Q: The target is the [ribosomal protein bS18]-alanine N-acetyltransferase from Halomonas: MITELRDNDVSALEALEACALSGVSTALLREALEADTACVMGNWQENQLIGYALLARLPYDAELQAIGVRPEQRGQGVGDRLLKAVLAVAARWQSERVLLEVRESNAAAIRLYQGAGFQQDGFRRNYYPAADGGAGQESALLMSRSV

The starting minibinder is: MRFSREDIEKTVRLYGLLYSYFYLRGDFSSPLSQYVLQRFIERMFEKFDAEFEGNEEYREIAEKLRDLLDRDLDRDIFRELFRLAGELIDIIIQ

The predicted pose of the binder on its target:
Amino acid sequence: MITELRDNDVSALEALEACALSGVSTALLREALEADTACVMGNWQENQLIGYALLARLPYDAELQAIGVRPEQRGQGVGDRLLKAVLAVAARWQSERVLLEVRESNAAAIRLYQGAGFQQDGFRRNYYPAADGGAGQESALLMSRSV
Amino acid sequence: MRFSREDIEKTVRLYGLLYSYFYLRGDFSSPLSQYVLQRFIERMFEKFDAEFEGNEEYREIAEKLRDLLDRDLDRDIFRELFRLAGELIDIIIQ
Repeated sequence: MITELRDNDVSALEALEACALSGVSTALLREALEADTACVMGNWQENQLIGYALLARLPYDAELQAIGVRPEQRGQGVGDRLLKAVLAVAARWQSERVLLEVRESNAAAIRLYQGAGFQQDGFRRNYYPAADGGAGQESALLMSRSV
Repeated sequence: MRFSREDIEKTVRLYGLLYSYFYLRGDFSSPLSQYVLQRFIERMFEKFDAEFEGNEEYREIAEKLRDLLDRDLDRDIFRELFRLAGELIDIIIQ
């Protein structure tokens, strides 16, 4: 069951992110639960939070900032259900598009987004510096979907 | 060509929303953050350029914005873009 998470869901959300490792901080998640300009959608199974998605409101668009699925629940359509839920939120916000940023190397996430109708936005060259300033650089893909 | 009081009010609201986005996200230099700011500025140009063509102050700020948008963005350039967008709004609401 998909619901909008609230302040009283913070413990469940933090516990989920501790194993899902979507790349966002727990501070960001707590702030998002309180902000009028963000929405956290959660997927519940038997009273357990098994996935979440964080959508941020922008002037003309919305940004999918995180999607996290409990490891044992991956590959079972949880990501697809969460994407549909945040697209419905974006429609409620009257957003024109949903935008996201994903590392070029994250093939699984890219496939998930493409399956949901996201396409690569070619407005920017890839300039994702290597963590710690190391030898390599990794491209960040900008993807979007019309709402 | 034409704009309304409602267009001005919407632009002010969207500027405030963009400020909240930066506060929540905390990252000014990402390609996505740059795209978001660029879209907002371009939409201002689309809405207001024709009506403010004769306004020298508007043109001066708009030119600075266009010059900065062509550069590789870092935190300081991003903040200057955001500040100048606010100044352009101040001219529009006069």

How does it sit?

A: Its first two helices lie across the target's L58, P59 and Y60 and reach the strand bearing L99. Binder arginines pair with the target's D61, E63, E96 and E101. All structures and outcomes here come from prediction, not measurement.

Q: Round one makes Y35->F/R43->D in the binder. What happens?

A: Y35 hydrogen-bonds to target R97 and rests on L99, while R43 lies against target Y60 and pairs with E96. The change is predicted to be harmful, and no reliable placement emerges. Losing the hydroxyl or putting an acid near E96 could be responsible.

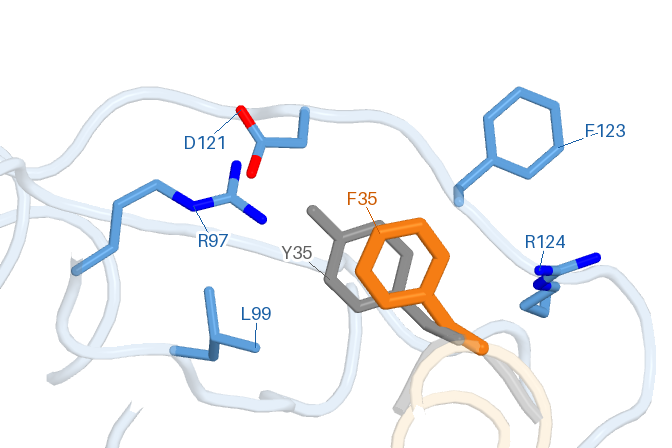
Y35->F near target R97 and L99, with the old side chain gray, the new one orange and target residues blue. In every panel, a dashed line is a polar contact in that particular model; the text counts only contacts that most of the models share.

Q: What about L24->K/L32->I/D67->E?

A: L24 touches target L28 and E31. L32 sits among target E63, L99, E101 and L142, and D67 has no lasting contact. The set is predicted to be helpful and becomes the parent sequence. K24 forms a salt bridge with E31, and I32 adds target L100 while keeping the backbone hydrogen bond to E101. Either may outweigh the contacts lost elsewhere, including Y35's bond to R97.

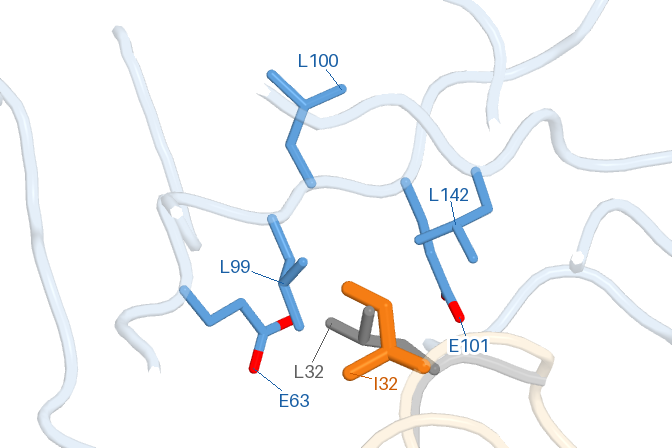
L32->I among target E63, L99, L100, E101 and L142.

Q: And D27->Q/P31->Y/F40->D?

A: D27 has no steady partner, P31 rests on target E101 and L142, and F40 grazes target Y60. The prediction is strongly harmful. The binder docks differently, with Y31 off the target and D40 bonding to the backbone of Y60 and D61. Repulsion from D61 or the loss of proline's compact fit may contribute.

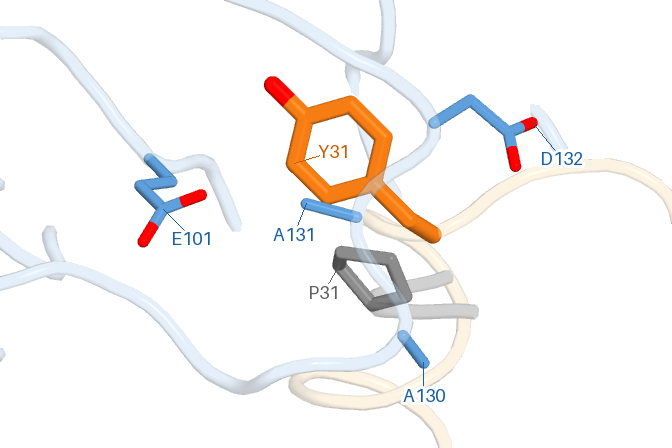
P31->Y near target E101 and A130 to D132, with the old binder laid onto the new pose.

Q: How does Q34->K/Y35->P/R43->W fare?

A: Q34 makes no regular contact, Y35 covers target L99 and L142, and R43 meets target Y60 and E96. This round is predicted to be very harmful, leaving no trustworthy docking. Proline probably disrupts the second helix, and tryptophan cannot form a salt bridge.

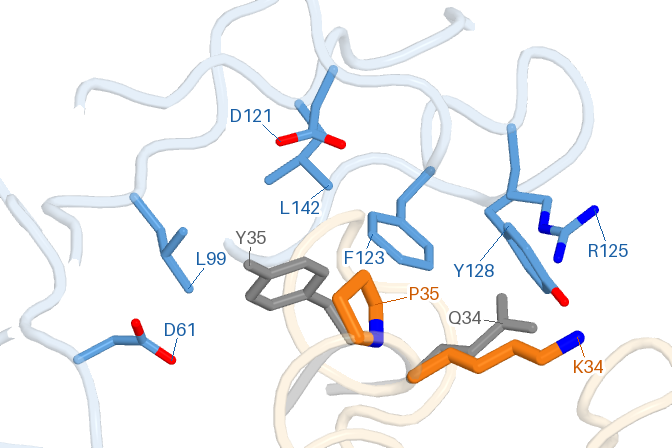
Y35->P/Q34->K near target L99, F123 and L142, with the variant laid onto the earlier pose.

Q: What comes of S29->E/R43->K?

A: S29 brushes target Y128, and R43 holds target Y60 and E96. The pair is predicted to be harmless, with no gain, so the parent sequence stays. E29 finds no steady partner. K43 keeps arginine's contacts, suggesting that either long, positive side chain serves.

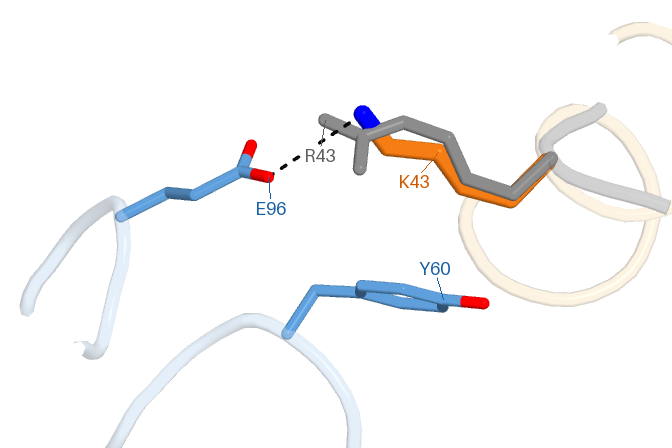
R43->K beside target Y60 and E96.

Q: And L14->R/S29->E?

A: L14 leans on target P59 and Y60, while S29 only skims Y128. Together the replacements are predicted to be helpful, and both carry forward. R14 preserves the packing and hydrogen-bonds to Y60 and the P59 backbone. E29's backbone bonds to target R124, and binder P31 gains target Y127. Arginine's long stem and polar tip plausibly suit this loop, though its effect is not isolated.

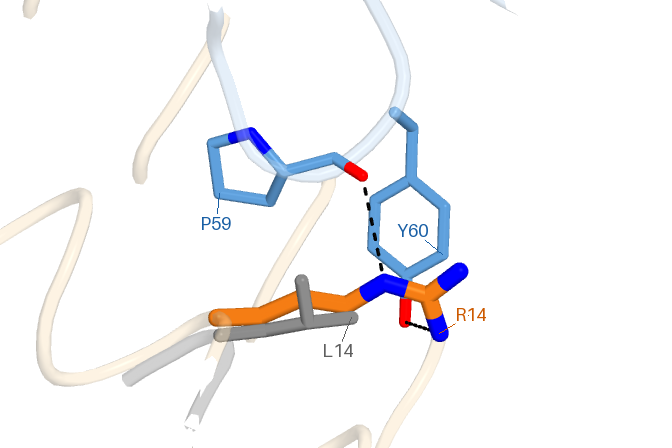
L14->R against target P59 and Y60.

Q: What does L17->I/V36->A/R83->E do?

A: L17 touches target T37 and P59, V36 lightly meets target L58, P59 and L99, and R83 has no stable contact. The combination is predicted to be helpful and is the new parent sequence. I17 settles on target R57, L58 and P59, and A36 on L58. Binder R39 and F40 gain Y60 and P59 respectively, although hydrogen bonds to target E101 disappear. A smaller residue at 36 may let the helices seat more snugly.

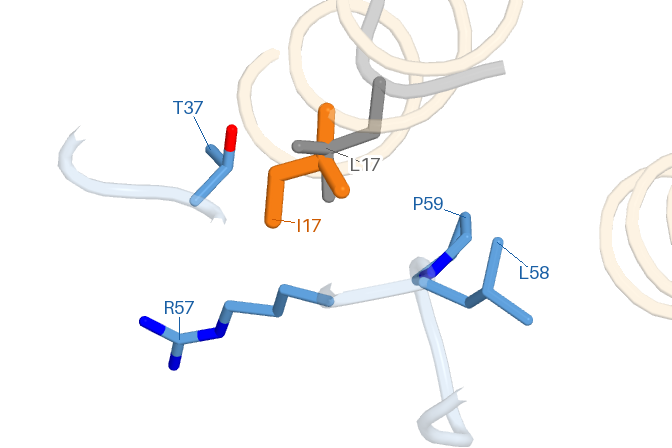
L17->I beside target T37, R57, L58 and P59.

Q: How about Y21->E/I32->V/R39->Y?

A: Y21 lies on target A56, L58 and E63, hydrogen-bonding to the last. I32 contacts target E63 and L99 to E101, and R39 touches Y60 and pairs with D61 and E96. The predicted effect is severely harmful. V32 keeps its neighbors, but E21 trades the ring's packing for a bond to target Q65. Y39 hydrogen-bonds to E96 without salt bridges, and binder R25 leaves E63. Poorer charge matching is a likely cause.

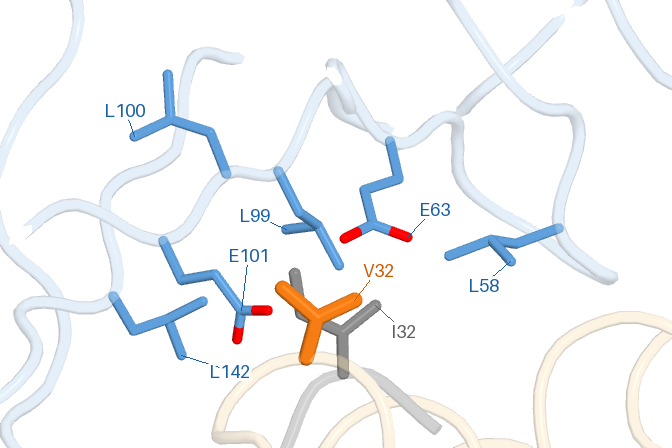
I32->V among target L58, E63, L99, L100, E101 and L142.

Q: And R14->F/S30->Y/R43->L?

A: R14 bonds to target P59 and Y60, S30 grazes target E101, R124 and Y127, and R43 meets Y60 and E96. These replacements are predicted to be highly harmful. The binder shifts, with F14 on target L58 and P59, L43 on Y60 and Y30 scarcely engaged. Nonpolar packing apparently cannot make up for the arginines' polar links.

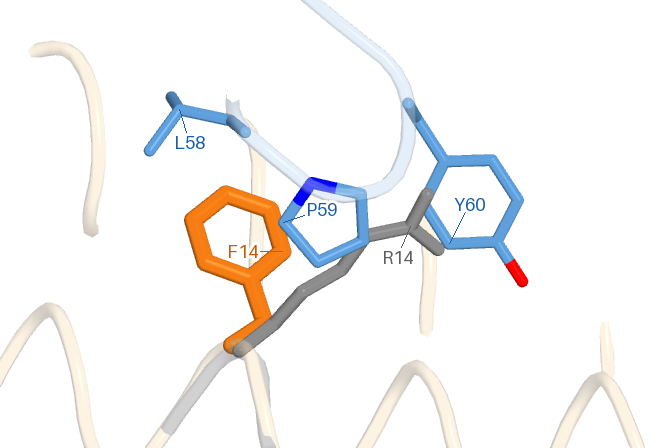
R14->F near target L58, P59 and Y60, with the old binder laid onto the new pose.

Q: What follows from R14->L/S30->Y/I32->F?

A: R14 grips target P59 and Y60, S30 makes only glancing contacts, and I32 nestles against target E63 and L99 to E101. The outcome is predicted to be very harmful. In a different docking, L14 keeps only P59, Y30 has no steady contact and F32 just brushes target E63 and Q65. The ring may be too bulky for isoleucine's place, but the other replacements cloud that reading.

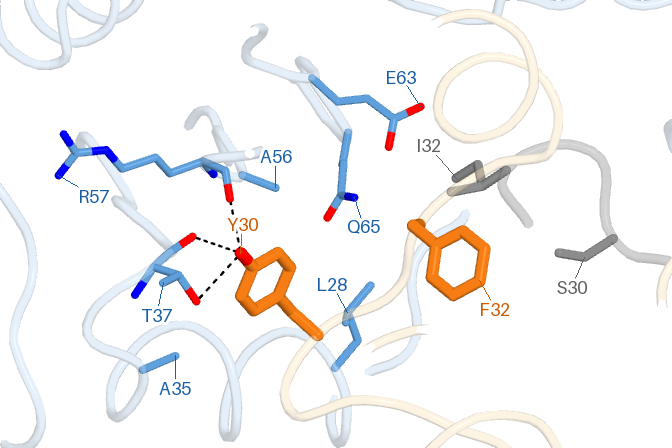
I32->F/S30->Y with target residues including E63 and Q65, the old binder laid onto the new pose.

Q: What of E60->R/R71->K?

A: Neither binder residue holds the target. This is predicted to be harmless, and the parent sequence stands. The new side chains also stay clear, which probably explains the tie. R14's hydrogen bond to target Y60 lapses, so that bond may be dispensable.

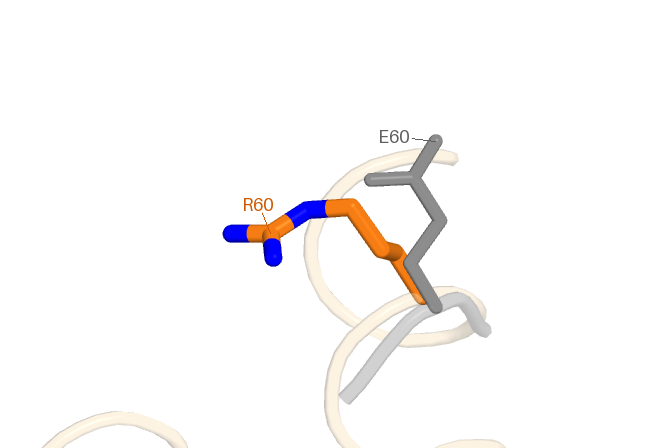
E60->R, with no target residue close enough to draw.

Q: And R14->I/R39->K?

A: R14 packs and bonds at target P59 and Y60, while R39 meets target Y60, D61 and E96. The pair is predicted to be harmful. K39 retains arginine's contacts, but I14 packs without hydrogen bonds. Binder I17 and A36 lose target L58, even as bonds to target E101 return. A looser hold around P59 seems the likelier cause.

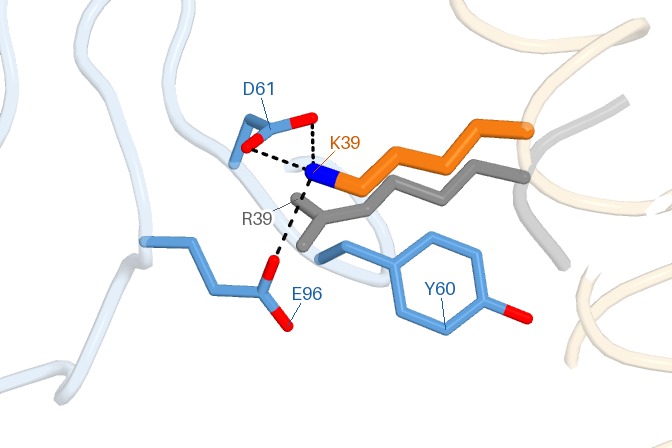
R39->K beside target Y60, D61 and E96.

Q: How does G16->R/S30->N/D74->N turn out?

A: G16 and D74 lack steady contacts, and S30 skims target E101, R124 and Y127. Harmless is the prediction, and nothing carries forward. N30 lightly touches target E63, E101 and Y127, and the others remain unengaged, so the interface probably changes little.

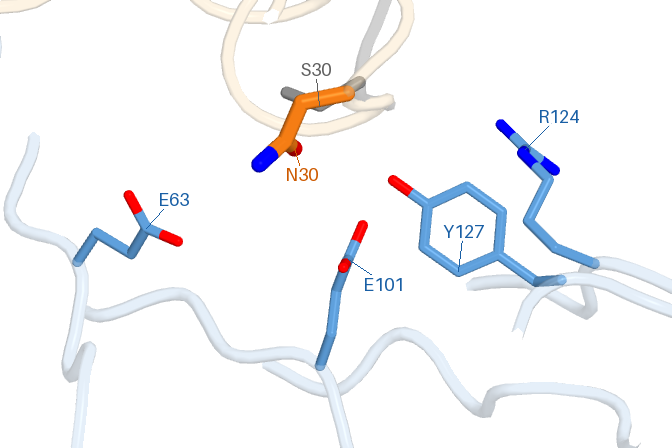
S30->N near target E63, E101, R124 and Y127.

Q: What about R14->L/D27->I/S30->T?

A: R14 holds target P59 and Y60, while D27 and S30 sit at the fringe by target Y127. The round is predicted to be severely harmful. The binder docks another way, and none of the new residues keeps a steady contact. Losing R14's hydrogen bonds may matter, but L14 is present in earlier parent sequences, so the loop replacements may contribute too.

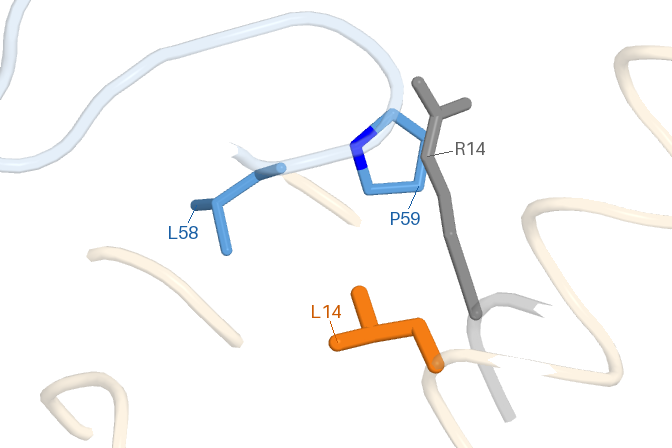
R14->L near target L58 and P59, with the old binder laid onto the new pose.

Q: And R14->A/Y21->K/R25->K?

A: R14 bonds to target P59 and Y60, Y21 spans target A56, L58 and E63, and R25 pairs with E63. This set is predicted to be harmful. A14 touches only P59. K21 keeps L58 and takes over the E63 salt bridge, while K25 merely grazes target E31. The new pairing apparently does not repay the lost packing and hydrogen bonds.

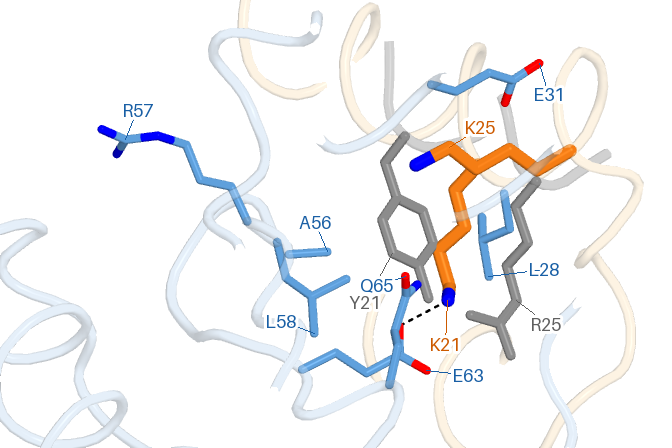
Y21->K/R25->K near target E31, A56, L58 and E63.

Q: Which design comes out best?

A: The parent sequence from round seven, carrying L14->R/L17->I/L24->K/S29->E/L32->I/V36->A/D67->E/R83->E. It is predicted to be far better than the start, with a confidently modelled interface: MRFSREDIEKTVRRYGILYSYFYKRGDFESPISQYALQRFIERMFEKFDAEFEGNEEYREIAEKLRELLDRDLDRDIFRELFELAGELIDIIIQ

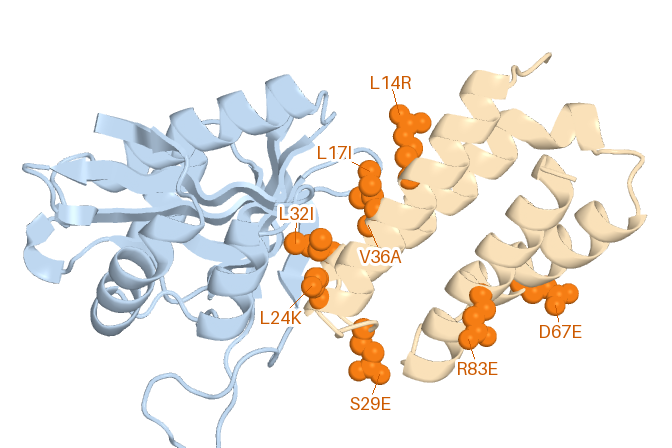
The final complex, with the target pale blue, the binder pale orange and side chains that differ from the start as orange spheres.

Q: What does this target want from a binder?

A: The predictions favor nonpolar cover for the target's L58 and P59, supplied by binder I17, L18, a small A36 and F40. They favor arginine at binder 14 to pack and hydrogen-bond there, and tyrosine at 21 to bridge target L58 and E63. Binder P31, I32 and Y35 cover the strands around target L99 and L142.

Positive side chains suit the surrounding acids: binder K24 by target E31, R25 by E63, R39 by D61 and E96, and arginine or lysine at 43 by E96.

Because the replacements come in groups, individual blame is uncertain. Still, the predictions argue against nonpolar substitutes for R14, acids at binder 21, 40 or 43, uncharged residues at 39 or 43, bulky rings at 30 to 32, and proline in the middle of the second helix.